# Minibinder variants against an Oceanospirillaceae winged helix-turn-helix protein

The target was a winged helix-turn-helix domain-containing protein from Oceanospirillaceae.

Target sequence: MKRFTKKEHIIVHLIQRGQISSWEAIASYRHTRLSTVIHELRRAGASIKTVDEPHLGGTHARYLVLDRDSVINTLTPPMRERIEFLMKSANDGTY

Starting binder sequence: PTEEEVLKNFSKVSKLENKIVKKYEAIALEEMKKNGLDEPLDDEQMDEVEDKAWPEVMAELIAQ

Here is the predicted structure of the unmutated complex.
């Protein structure tokens, strides 16, 4: 079975939890380019809001999913199947 | 210190986040040079670069 990418894990996170920050992507998934994933989802029609969390030395982006179905609808059929499998595995705790 | 403790101690500072991203970008560029510069890395290749770089990045943060 082909391993799931960090991008696929992030998409599951967005669908199940409805939000993610750039720091959370680094800390939870070791993924350093969250803004690229969000940009791709938005271009494909996903409804995602950016909230800036200011702090010393810069800004900290948090992305809020406004419509869960809008994220799901961006997925091609093969990708949707992989994402659905991953979501069911996480829900059942069968890792 | 553990990886989790390092991340917890540095999670409040955007400078740390930027440092991590720049480290990964530098390592990703080196990997692209090994494979030729004609093709950008795909998601699986980027994941592999990030995983290879992670111990080095953590070691640097721990040494601070």

All structures and binding effects described here were computed, and none was measured.

## 1. F10→S and V13→W

The predicted effect of F10→S and V13→W, both in binder helix 2, was neutral. Neither original residue had a steady partner on the target. The new tryptophan lay against target W23, I26 and H60, while the serine only grazed target L56. Either the extra packing added little or the two replacements offset each other. The starting design remained the baseline.

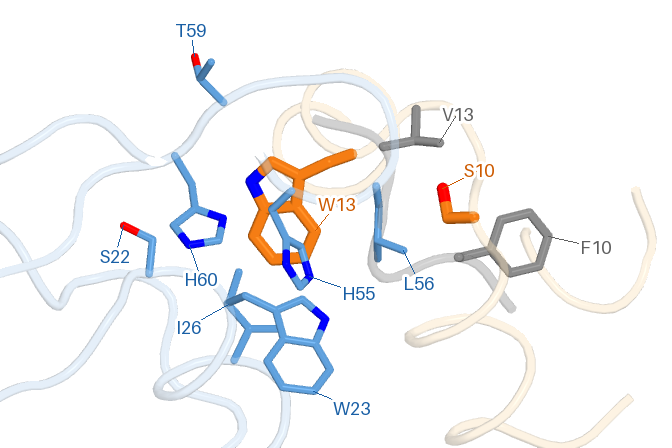
Binder F10→S and V13→W near target W23, I26, L56 and H60, with old side chains gray, new ones orange and target residues blue. Here and below, any dashes link polar atoms that lie close in one sampled model; the text follows the consensus of the predictions, so the two can differ.

## 2. W54→Y

In helix 3, W54→Y was expected to make little difference. Tyrosine kept the tryptophan's packing against target I26 and R30 and also reached T32. The binder shifted, gaining contacts through its L7 and F10 and losing others through Y24 and E44. A smaller aromatic ring appeared sufficient here, but it was not carried forward from this variant.

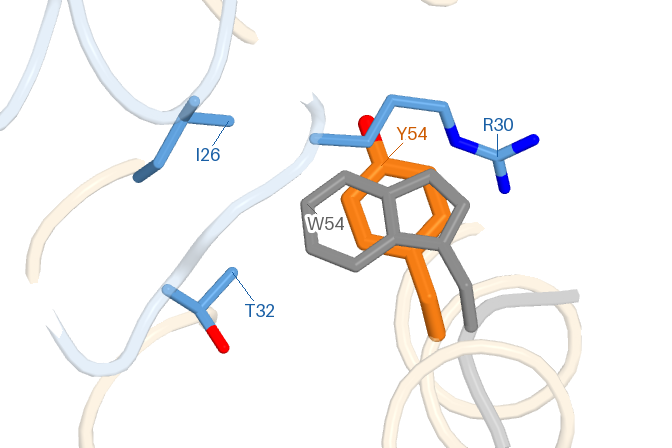
Binder W54→Y beside target I26, R30 and T32, with the old binder superimposed on the new pose.

## 3. S14→M

The helix 2 replacement S14→M was expected to help, and it entered the baseline. Serine had hydrogen-bonded to the backbone of target G57 and rested against G58, whereas methionine had no consistent contact in this model. The benefit may have been indirect: binder L7 gained a backbone hydrogen bond to target W23, and binder F10 and V13 settled against target W23 and I26, respectively. Binder Y24 and E44 lost contacts.

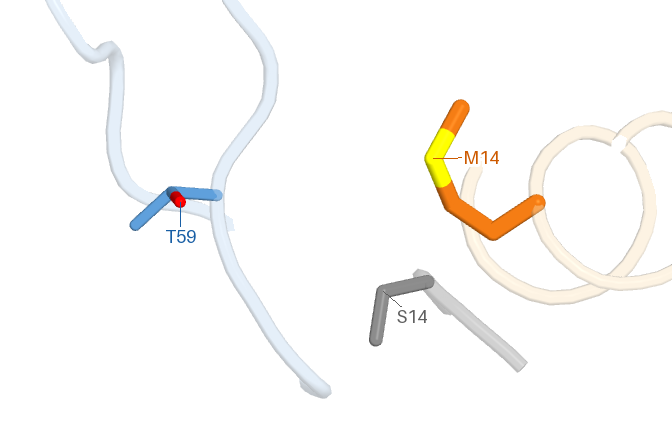
Binder S14→M near target T59, with the old binder superimposed on the new pose.

## 4. F10→P, I20→L and Y24→E

Together, F10→P, I20→L and Y24→E in helix 2 had a positive predicted effect, and all three were kept. Phenylalanine had touched target W23, H55, G58 and H60, of which proline retained only W23. Leucine sat against target T32 as isoleucine had. Glutamate turned the tyrosine's hydrogen bond with target R33 into a salt bridge and also hydrogen-bonded to T32. That charge pairing was a plausible source of the gain, though no replacement was tested alone.

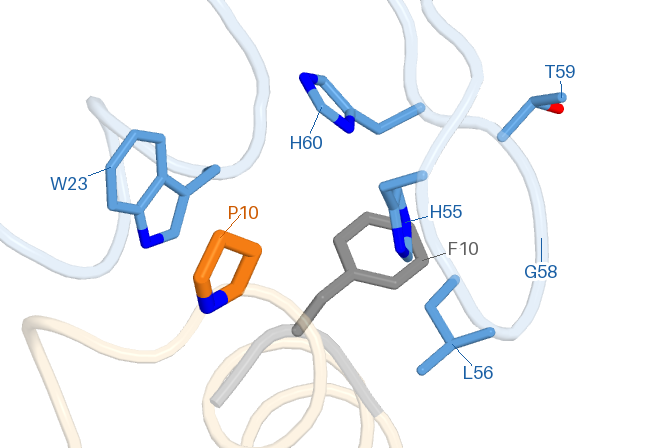
Binder F10→P with target W23, H55, G58 and H60.

## 5. W54→D

W54→D was expected to hurt badly, so the baseline stood. Aspartate lost the tryptophan's packing against target I26 and R30 and, despite its charge, formed no steady salt bridge in return. Binder E3 also lost its salt bridge to target R30. Since tyrosine had been tolerated, the position probably needed a broad ring to cover the isoleucine and the arginine's long side chain.

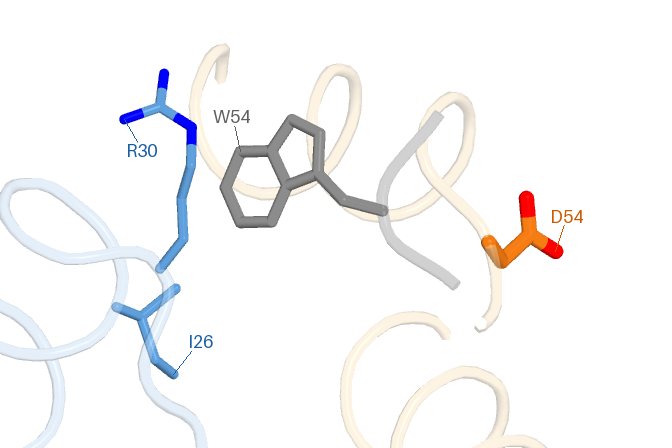
Binder W54→D beside target I26 and R30.

## 6. E44→R

The predicted effect of E44→R, a charge reversal in helix 3, was positive, and this variant became the baseline. Glutamate had formed a salt bridge with target K2. Arginine instead lay along target K2 and T5 and hydrogen-bonded to the backbone of R3. These contacts apparently outweighed the cost of placing a positive charge near target K2 and R82.

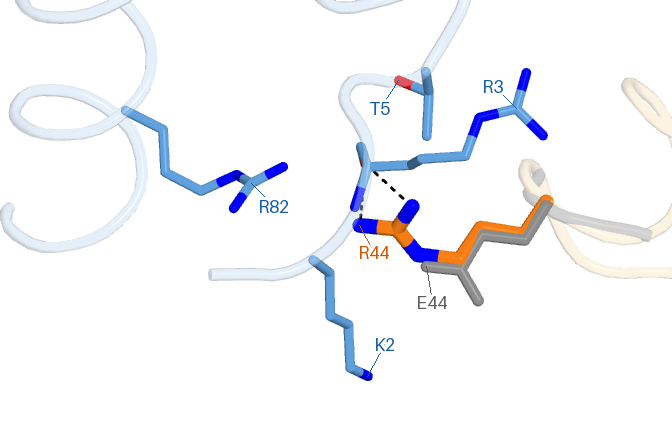
Binder E44→R among target K2, R3, T5 and R82.

## 7. R44→Y and D47→M

Combining R44→Y with D47→M in helix 3 was expected to hurt, and neither was kept. Tyrosine preserved the arginine's packing and backbone hydrogen bond. Methionine spread over target R3, T5 and K6 but gave up the aspartate's hydrogen bond to the K6 backbone. Losing that polar partner may have mattered, although the two effects could not be separated.

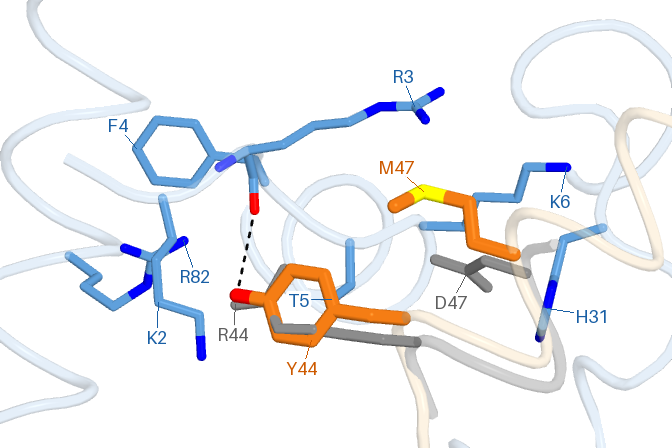
Binder R44→Y and D47→M with target K2, R3, T5 and K6.

## 8. E3→L

In helix 1, E3→L had a strongly negative predicted effect and was dropped. The glutamate's salt bridge to target R30 disappeared, and leucine found no lasting contact. Binder V13 also came away from target I26, suggesting that the charge pair helped seat the rest of the binder.

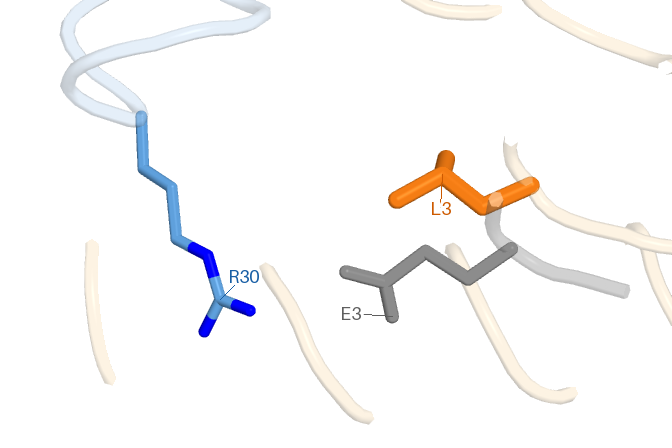
Binder E3→L beside target R30.

## 9. D51→W

D51→W in helix 3 was expected to hurt considerably, leaving the baseline unchanged. Tryptophan rested against target R3 and K6 but could not reproduce the aspartate's salt bridge with K6. New salt bridges from binder D47 and E48 to target R3 did not compensate. A compact acid seemed to suit this spot better than a bulky ring.

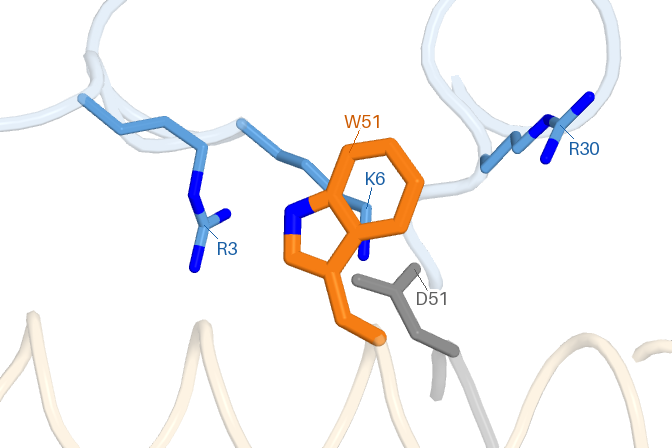
Binder D51→W with target R3, K6 and R30.

## 10. E50→H

For E50→H, also in helix 3, the predicted effect was negative, and glutamate stayed. Histidine still touched target K6 and H31, but lacked the salt bridge to the first and the hydrogen bond to the second. Filling the space with a mostly neutral side chain was apparently not enough.

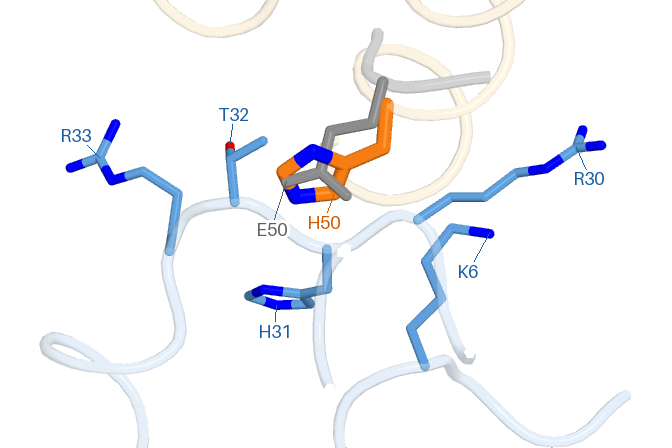
Binder E50→H near target K6, H31 and T32.

## 11. V13→Y, E17→F and R44→E

The variant carrying V13→Y, E17→F and R44→E was expected to hurt greatly and was set aside. In helix 2, tyrosine lost the valine's contacts with target W23 and I26, while phenylalanine extended the glutamate's reach from target I26 to R30 and T32. Binder L20 and E24 lost hold of target T32, perhaps crowded out by the ring. Back at binder position 44, glutamate merely brushed target T5 and lacked the arginine's backbone hydrogen bond. Any of the three could have contributed.

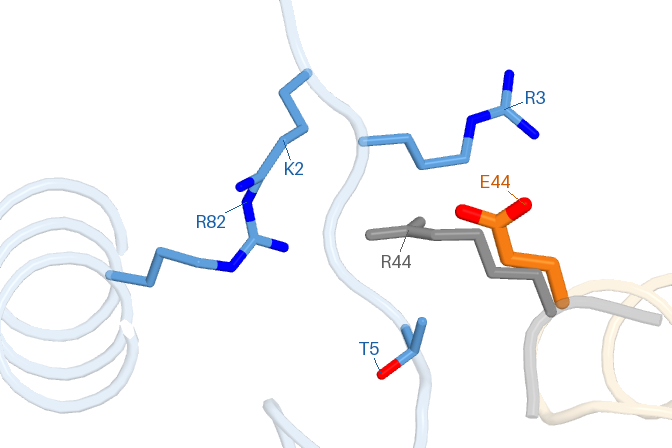
Binder R44→E among target K2, R3, T5 and R82.

## 12. E3→G and P10→V

A large negative effect was predicted for E3→G with P10→V, so neither entered the baseline. Glycine removed the salt bridge to target R30, and valine met target L56 where proline had met W23 and H55. The result agreed with that of E3→L, though valine may have added its own cost.

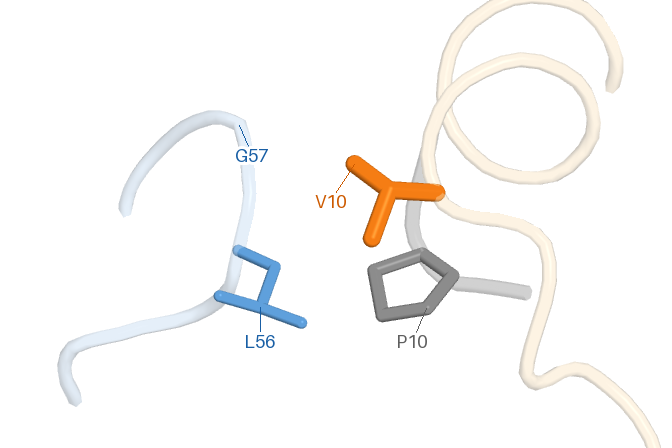
Binder P10→V near target L56 and G57, with the old binder superimposed on the new pose.

## 13. L7→G, M14→D and L16→K

L7→G in helix 1, with M14→D and L16→K in helix 2, was expected to hurt severely, and none was retained. In the baseline, binder L7 had contacted target W23 and A27, binder M14 had lain against target G58 and H60, and binder L16 had skimmed target I26. The variant could not be placed reliably, so its contacts were unknown. Removing three hydrophobic side chains may have disturbed the fold as well as the interface.

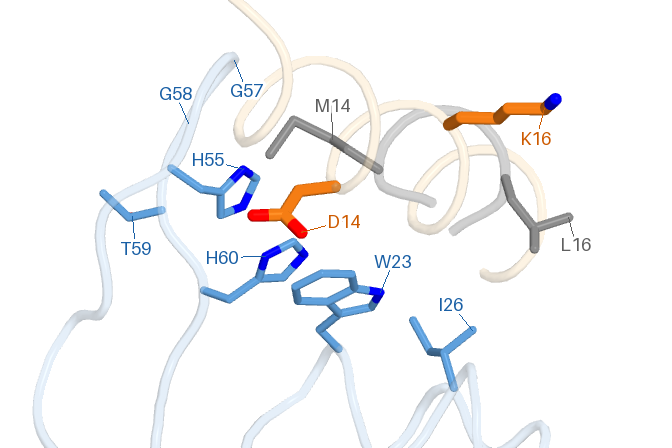
Binder M14→D and L16→K near target W23, I26, G58 and H60, with the variant superimposed on the earlier design's pose.

## 14. M46→G

The predicted effect of M46→G was sharply negative, and the baseline held. Methionine had packed against target R33, and with glycine the binder's placement became uncertain. The lost packing could have been responsible, as could a loosening of helix 3 by flexible glycine.

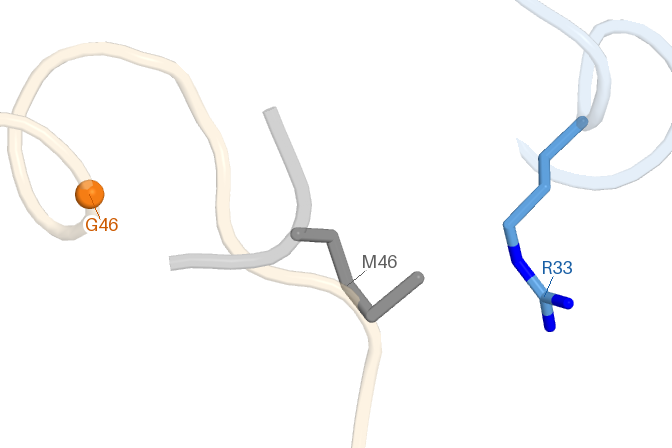
Binder M46→G beside target R33, with the variant superimposed on the earlier design's pose.

## 15. M14→H

M14→H was expected neither to help nor to hurt appreciably, so methionine remained. Histidine traded contacts with target G58 and H60 for others with H55 and G57. This stretch of the target appeared to accept either fairly large side chain.

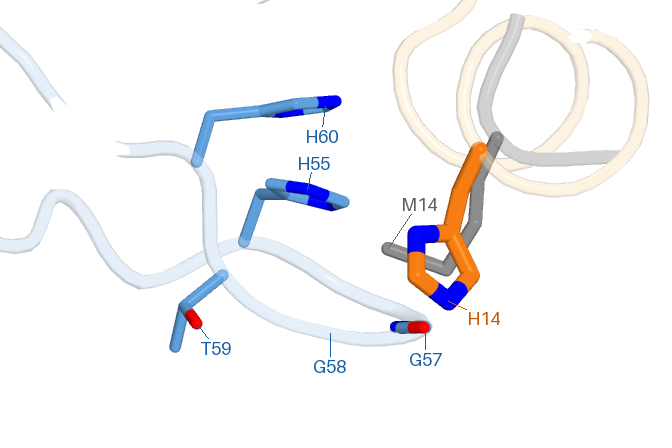
Binder M14→H with target H55, G57, G58 and H60.

## 16. N18→K and W54→Y

Pairing N18→K in helix 2 with W54→Y was expected to help, and both were adopted. Binder position 18 had no steady target contact before or after. Tyrosine left target I26 but stayed against R30 and hydrogen-bonded to it, while binder S11 gained a hydrogen bond to the backbone of target L56. W54→Y alone had been neutral on an earlier baseline, so the gain could have come from the lysine, the pairing or the tyrosine's changed surroundings.

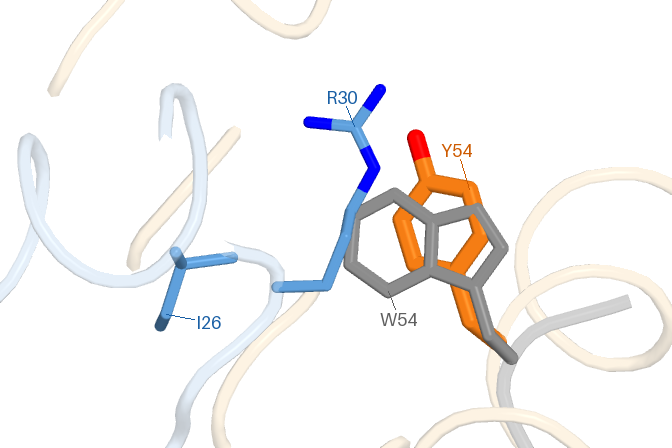
Binder W54→Y beside target I26 and R30.

## Final design and what the predictions favored

Variant 16 was the best overall, with predicted binding far better than the start's. It carried F10→P, S14→M, N18→K, I20→L, Y24→E, E44→R and W54→Y.

Final binder sequence: PTEEEVLKNPSKVMKLEKKLVKKEEAIALEEMKKNGLDEPLDDRQMDEVEDKAYPEVMAELIAQ

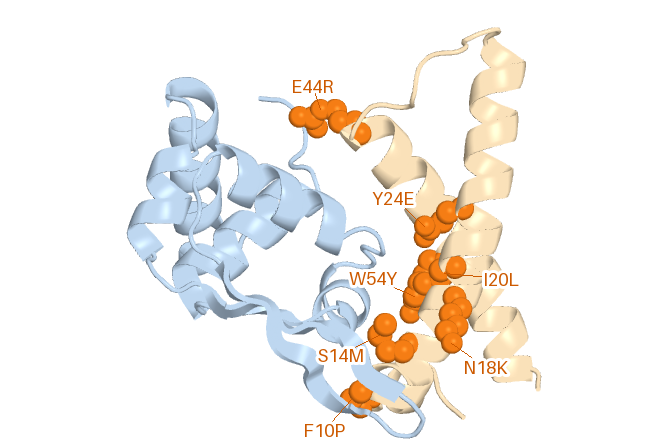
The final complex, with the target pale blue, the binder pale orange and side chains that differ from the start as orange spheres.

The predictions favored acidic binder residues facing the target's basic ones: E3 for target R30, E50 and D51 for target K6 and, less certainly, E24 for target R33. Binder position 44 was the exception, where an arginine that reached the target backbone did better than glutamate.

For packing, they favored an aromatic ring at binder position 54, methionine at 46, and methionine or histidine at 14. Binder L7, P10 and V13 covered target W23, I26 and A27, and binder D47 hydrogen-bonded to the backbone of target K6, but these positions were varied only in combinations.

The models argued against trading the salt bridges at binder positions 3, 50 and 51 for uncharged bulk, placing aspartate at 54 or glycine at 46, and removing several hydrophobic side chains at once.